# Side-chain changes in a minibinder against a DNA polymerase little finger protein

The starting binder covers a target helix rich in alanine and the loops beside it, a surface of small nonpolar side chains and accessible backbone groups. The target is a DNA polymerase Y-family little finger domain-containing protein from a Chthoniobacterales bacterium, and the binder has 72 residues, with two helices at the interface. All structures and binding outcomes here are computed, with no measurement behind them.

Target sequence: MPEFMLDLPVRKLWGIGQVTEQKLETMAVHTCGELQRFSRMELTEHFGKFGLELYDQCRGIDERPVEPDRERKSLSTEETFSTDLETLEECEEKLPELFEELAAEVAQKAATRVITKIFVKLKFSDFNRTTVERAGLPLSLENLRILLAEGFARTGKNVRLLGVGVRFANVPTSEAQLNLL

Starting binder: NHHEERERRIREIIETIITVINVIINLLQQLRDTIRRGGPGAEETAEFLIEQIQNHLVLLIVMLRDLRRALQ

Backbone model:
């Protein structure tokens, strides 16, 4: 067991967000050394399947390599219009080209990345912005159309910029990237 | 020269297609393993894997269109 793990704050472990950290604080657990006092069963009772990951992580048992901090978090393509678009139909007419550009960029730059969300971004004539994003929808022109309609309905203003994009999972290890030929 | 650049672009598209196909194969393997293992969360994991397979099939279609254009 690495000795530095005993004093390592639990917030430094992978996958711990604010809710998990707050729960660990109510359990009087602030360091990995303190976390090591819990059994696999106890951690599973508190955190479910994630408890098994915590058990291994706090002992320095993690086969995942450390990923560079410069991993891409999202990829998008956008267009600013010389004349603002007035209708949803005008916006929908722009979507196919943006979608194909996005998909090609993802294939070329991020083919092995896990996509967690798709999104549509709008900027309006008054410089206000909105982003509509959704987990659980595959990347498709039809699903981007749904998000576009939702974002367009948020205001009655004309559309100056339309963008489409994807968000990637945080990639803590090479196992989140697939082996390739 | 123009012919060498065209051929280089075609090779890059083909390599990207192979990469995307290998990702799909790996996701299918993970899906099979998830189904065989079962248990709590297996359905949610399987739905997520299917979503990822769908995403990569979309990428594949776009890259095949790019290849078709490059060959014309």
């Amino acid at each position: 067991m690495p000795e530095f793990m005993l004093d390592l704050p639990v917030r430094k472990l992978w996958g711990i967000g604010q809710v998990t950290e707050q729960k660990l604080e109510t359990m009087a657990v602030h360091t990995c050394g303190e976390l090591q006092r819990f059994s696999r069963m106890e951690l599973t009772e508190h955190f479910g399947k994630f408890g098994l990951e915590l058990y291994d992580q706090c002992r320095g048992i993690d086969e995942r390599p450390v990923e560079p901090d410069r991993e891409r978090k999202s990829l998008s393509t956008e267009e600013t219009f010389s004349t603002d678009l007035e209708t949803l139909e005008e916006c929908e007419e722009k979507l196919p080209e943006l979608f194909e550009e996005l998909a090609a960029e993802v294939a070329q730059k991020a083919a092995t990345r896990v996509i967690t969300k798709i999104f549509v971004k709008l900027k309006f004539s008054d410089f206000n912005r909105t982003t509509v994003e959704r987990a659980g929808l595959p990347l498709s022109l039809e699903n981007l159309r749904i998000l576009l309609a939702e974002g367009f309905a948020r205001t009655g203003k004309n559309v100056r910029l339309l963008g489409v994009g994807v968000r990637f999972a945080n990639v803590p290890t090479s196992e989140a990237q697939l082996n390739l030929l | 020269n123009h012919h060498e650049e065209r051929e280089r672009r075609i090779r890059e598209i083909i390599e990207t297609i192979i990469t995307v196909i290998n990702v799909i194969i790996n996701l299918l393997q993970q899906l099979r393993d998830t189904i065989r293992r079962g248990g709590p969360g297996a359905e949610e994991t399987a739905e997520f894997l299917i979503e990822q397979i769908q995403n990569h099939l979309v990428l594949l279609i776009v890259m095949l269109r790019d290849l078709r254009r490059a060959l014309q």

Each round changes binder residues in the reference, the best design so far.

## Round 1

Val20 to Trp in helix 1 accompanies Asn55 to Phe in helix 2. Val20 grazes target Ala107 and Ala111, while Asn55 rests against target Ile115 and hydrogen-bonds to the Leu139 backbone. Our model suggests that the pair greatly hinders recognition of the target. No reliable pose emerges. Added bulk or the loss of a hydrogen-bonding amide could be responsible.

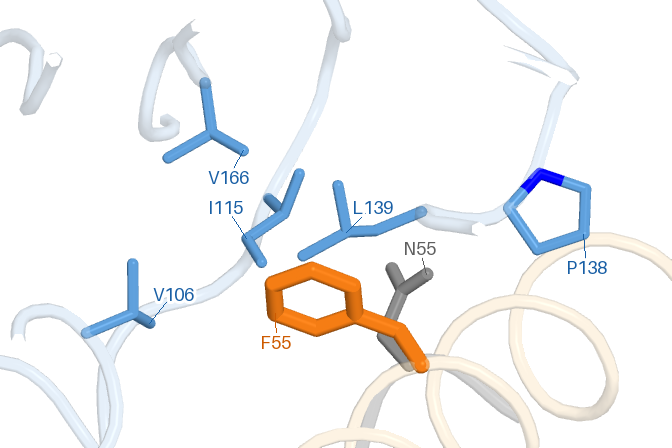
Asn55 to Phe on the earlier pose near target Ile115 and Leu139, with the old side chain gray, the new one orange and target residues blue. In every panel, a dashed line is a polar contact in that particular model; the text counts only contacts that most of the models share.

## Round 2

Gln54 to Ile and Asn55 to Trp alter neighbors that touch target Pro138 and Ile115/Leu139, respectively. After these changes, the binder is predicted to hold the target far more loosely than the reference does. Its placement is uncertain. Tryptophan probably cannot reproduce the short amide's backbone bond, though Ile54 may also contribute.

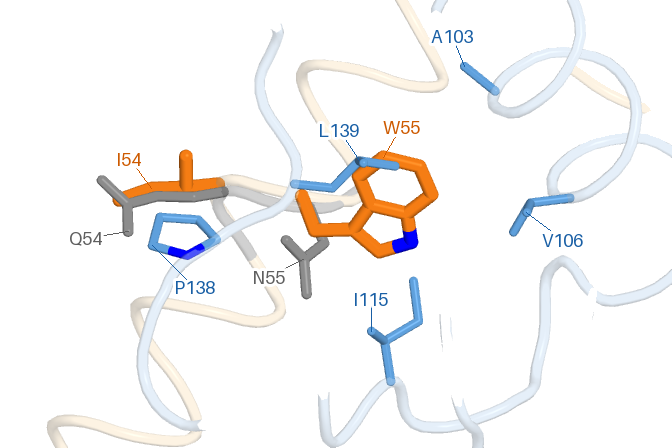
Gln54 to Ile and Asn55 to Trp on the earlier pose, near target Ile115, Pro138 and Leu139.

## Round 3

Helix 2 receives Val62 to Ile, Met63 to Arg and Arg65 to Tyr. The original residues respectively contact target Ala103/Ala104, contact Ala104/Ala107 and form a salt bridge with Glu100. If these changes are made, binding is likely to be much poorer. No dependable complex results. Plausible causes include the missing salt bridge and a charge placed against alanines.

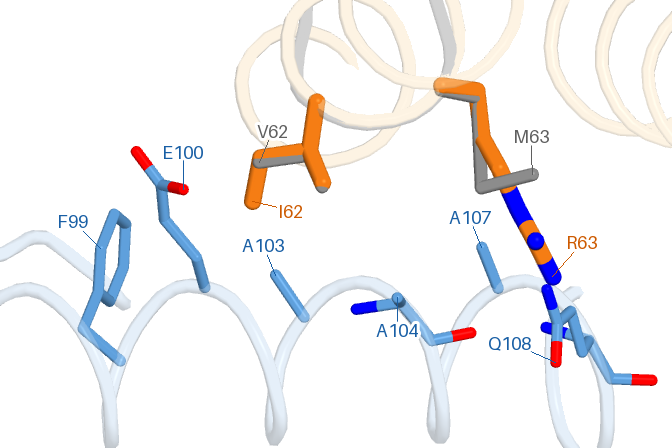
Val62 to Ile and Met63 to Arg on the earlier pose, near target Ala103, Ala104 and Ala107.

## Round 4

The changes are Thr19 to Ile, Asn55 to Glu and His56 to Asp. Thr19 brushes target Ala111, and Asn55 and His56 hydrogen-bond to the target backbone at Leu139 and Ala111. With these installed, the binder is expected to prove markedly inferior. The pose is unresolved. Carboxylates cannot donate hydrogen bonds, so they may suit these backbone sites poorly.

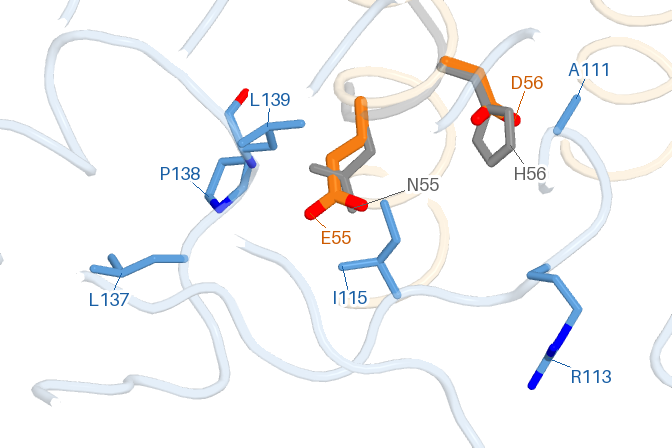
Asn55 to Glu and His56 to Asp on the earlier pose, near target Ala111, Ile115 and Leu139.

## Round 5

Asn55 to Phe is made alone, replacing the residue that touches target Ile115 and bonds to Leu139. The change is predicted to make the binder bind much worse. Phe55 lies against target Val106, Ile115 and Leu139, but the hydrogen bond disappears, as does binder Gln54's contact with Pro138. Nonpolar packing apparently cannot replace the backbone bond, which fits every Asn55 substitution so far.

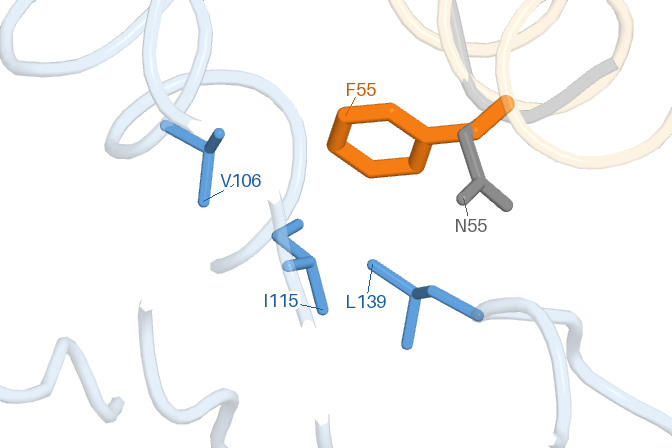
Asn55 to Phe beside target Val106, Ile115 and Leu139, with the old binder laid onto the new pose.

## Round 6

Met63 to Trp replaces a side chain lying across target Ala104 and Ala107. Introduced into the binder, it gives a severely compromised predicted affinity. The model finds no convincing pose. Flexible methionine can settle against a closely apposed helix, where a rigid indole may not fit.

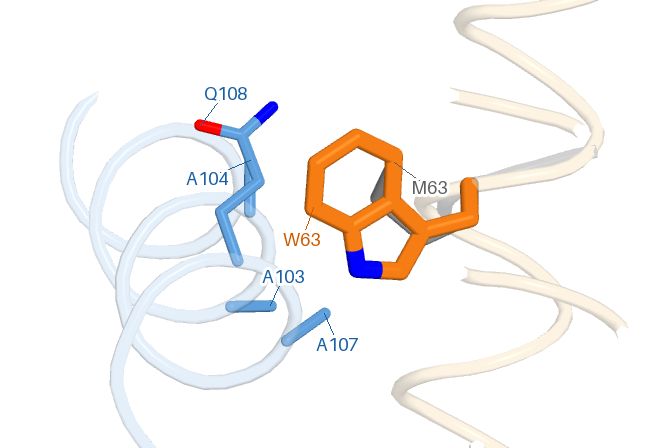
Met63 to Trp on the earlier pose, near target Ala104 and Ala107.

## Round 7

Leu59 to Gln alters the helix 2 residue seated among target Ala103, Val106 and Ala107. Our model suggests that this strongly hinders recognition. The binder has no well-defined placement. Glutamine is similar in size, so the likely cost is burying an amide in a nonpolar patch.

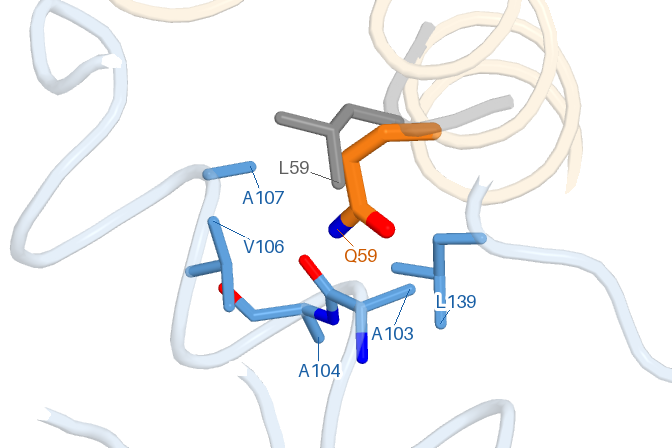
Leu59 to Gln on the earlier pose, near target Ala103, Val106 and Ala107.

## Round 8

Thr16 to Ala, Gln30 to Met and Gln52 to Arg come together. Thr16 touches target Ala107, Gln30 skims Leu178, and Gln52 meets Val114 while hydrogen-bonding to the Ile115 backbone. Afterward, the modelled binder holds on far more loosely than the reference. No trustworthy pose remains. Disrupting Gln52's bond is one possible cause, but no change is isolated.

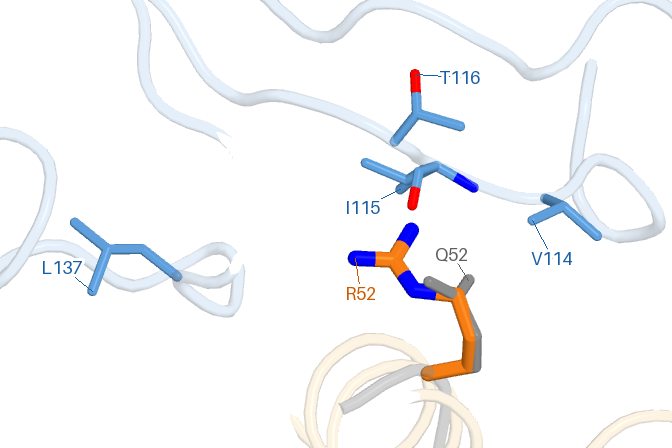
Gln52 to Arg on the earlier pose, near target Val114 and Ile115.

## Round 9

Glu51 to Val changes the helix 2 residue against target Gly136, Leu137 and Pro138. If it is made, binding is likely to be better, and the variant becomes the reference. Val51 touches only Pro138. The benefit may come from removing a charge beside a nonpolar loop.

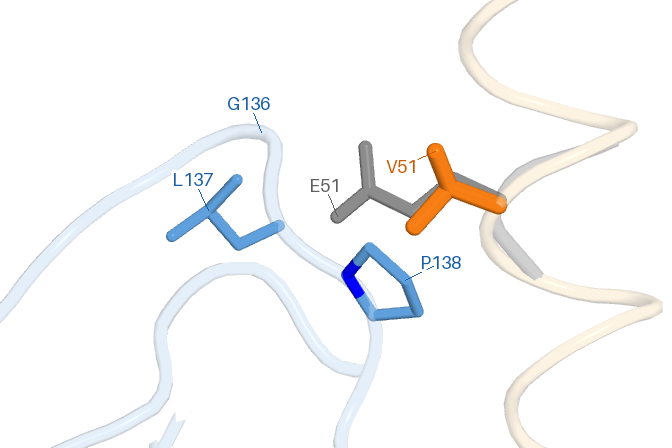
Glu51 to Val beside target Gly136, Leu137 and Pro138, with the old binder laid onto the new pose.

## Round 10

Glu7 to Met and Asn22 to Glu, at helix 1 positions without steady contacts, join Met63 to Glu, over target Ala104 and Ala107. With these installed, the binder is expected to prove inferior. Met7 stays free, Glu22 brushes target Leu180 and Leu181, and binder Val23 gains Leu181. Glu63 keeps Ala107 but loses Ala104. As with Arg63, charge may suit this patch poorly, though neither is tested alone.

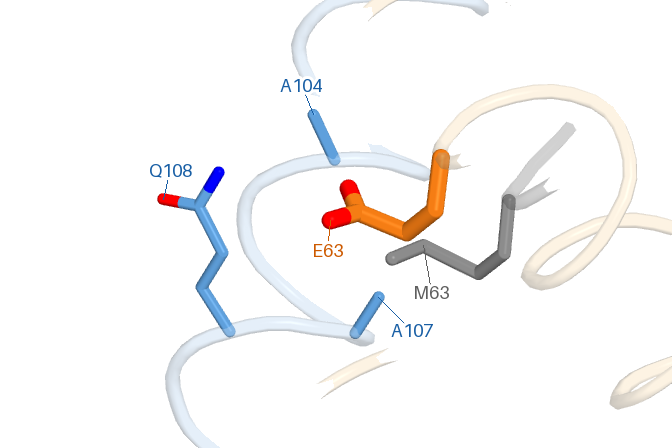
Met63 to Glu beside target Ala104, Ala107 and Gln108.

## Round 11

The changes are Asn22 to Tyr, Asn26 to Asp and Phe48 to Gln. Asn22 has no steady partner, Asn26 grazes target Leu178, and Phe48 covers target Val114. The set is predicted to make binding worse. The pose shifts: Tyr22 just reaches target Arg40, Asp26 and Gln48 lack stable contacts, and binder Gln52 loses its bond to Ile115. Phe48 may help hold that neighboring bond in place.

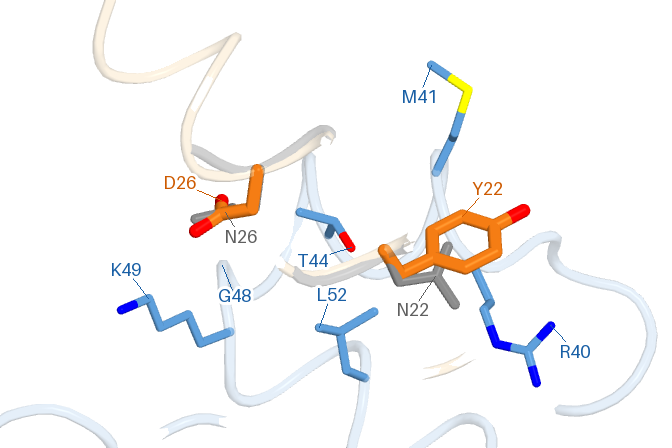
Asn22 to Tyr and Asn26 to Asp near target Arg40, Thr44 and Lys49, with the old binder laid onto the new pose.

## Round 12

Leu28 to Ala, Gln29 to Glu and Asp33 to Glu alter helix 1 positions with no steady target contact. Together they give an improved predicted affinity and are carried forward. The new residues also lack partners, but binder Glu15 now meets target Thr44, Ile18 meets Gly48, and Thr19 hydrogen-bonds to the Lys49 backbone. The effect seems indirect, perhaps through how helix 1 sits.

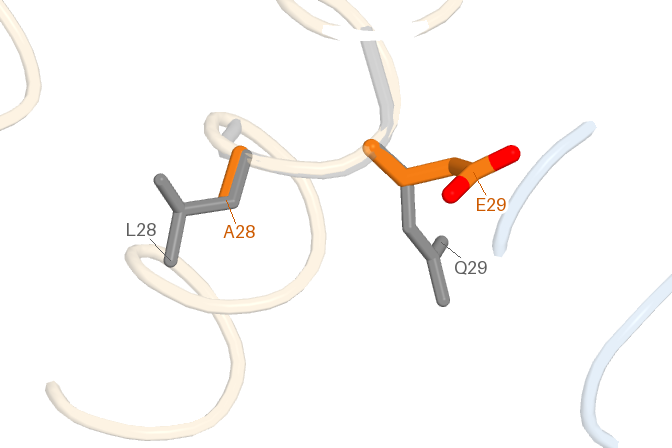
Leu28 to Ala and Gln29 to Glu, with the old binder laid onto the new pose and no target residue close enough to draw.

## Round 13

Ile25 to Thr affects a helix 1 position without a steady partner, and Asp66 to Leu a helix 2 position grazing target Ala104. Our model suggests that the pair enhances recognition, and both enter the reference. Their own contacts are unchanged. However, binder Asn26 gains target Leu181, Gln30 bonds to the Asn179 backbone, and Arg69 forms a salt bridge with Glu100. Removing Asp66's charge may free Arg69 for this pairing.

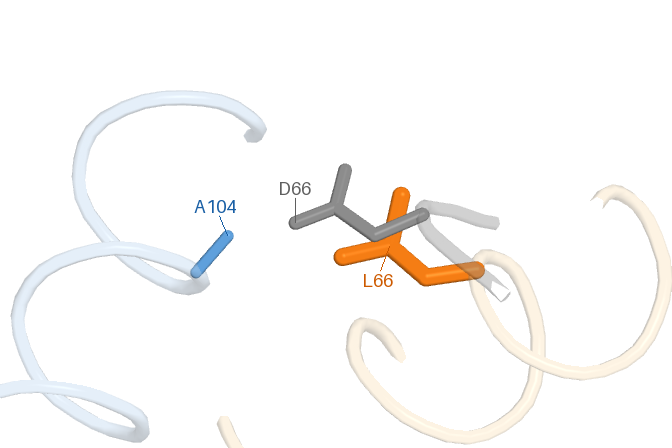
Asp66 to Leu beside target Ala104.

## Round 14

Ile18 to Phe replaces a helix 1 residue now lightly touching target Phe47 and Gly48. The modelled binder holds on about as tightly as the reference, which is retained. Phe18 finds no steady partner, suggesting that this peripheral contact contributes little.

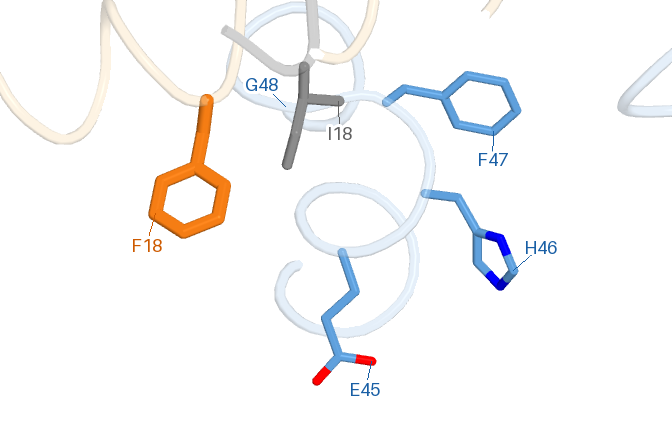
Ile18 to Phe near target Phe47 and Gly48.

## Round 15

Glu29 to Gln reverses an earlier change, at a position that now touches target Val19. If it is made, binding is likely to be comparable, so Glu29 stays. Gln29 keeps the same contact, which apparently needs no charge.

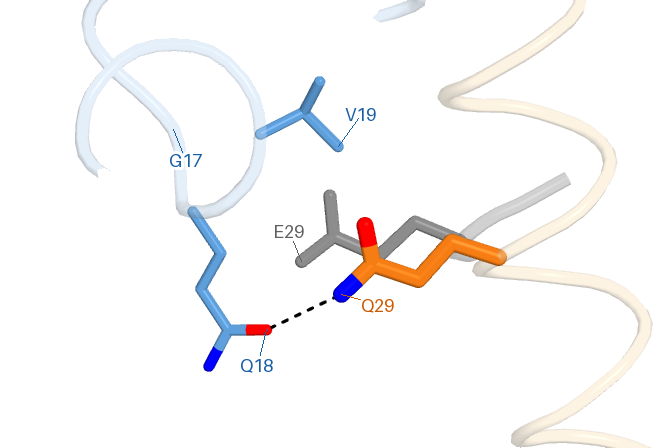
Glu29 to Gln near target Gln18 and Val19.

## What the predictions favor

The best design is that of round 13, predicted to bind far better than the start, with a confidently modelled interface. It carries Ile25 to Thr, Leu28 to Ala, Gln29 to Glu, Asp33 to Glu, Glu51 to Val and Asp66 to Leu.

Final binder: NHHEERERRIREIIETIITVINVITNLAEQLRETIRRGGPGAEETAEFLIVQIQNHLVLLIVMLRLLRRALQ

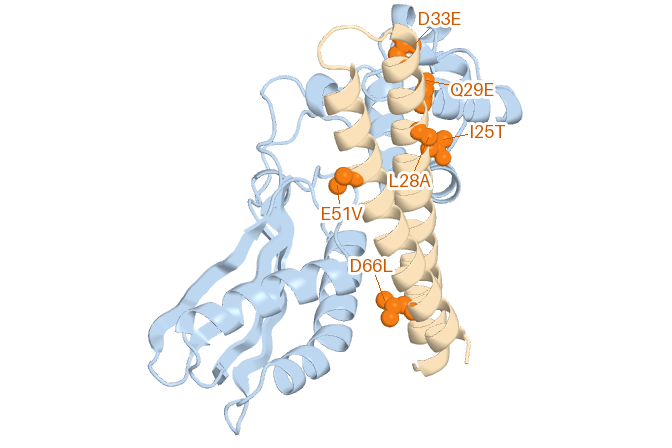
The final complex, with the target pale blue, the binder pale orange and side chains that differ from the start as orange spheres.

The predictions favor nonpolar side chains of moderate size along binder helix 2: Val58, Leu59, Val62 and Met63 over the target helix from Phe99 to Gln108, and Val51 against Pro138. They also favor a short amide, Asn55, bonded to the target's Leu139 backbone. Single changes support positions 51, 55, 59 and 63.

Evidence from combined changes is weaker. It favors keeping Phe48 on target Val114, Gln52 and His56 as backbone partners for Ile115 and Ala111, and Arg65 and Arg69 beside Glu100. Helix 1 adds contacts around target Lys49 and the C-terminal tail, and tolerates variation at binder positions 18 and 29.

The changes to avoid are aromatic bulk at binder position 55 or 63, a polar residue at 59, and probably charge at 51, 55 or 63.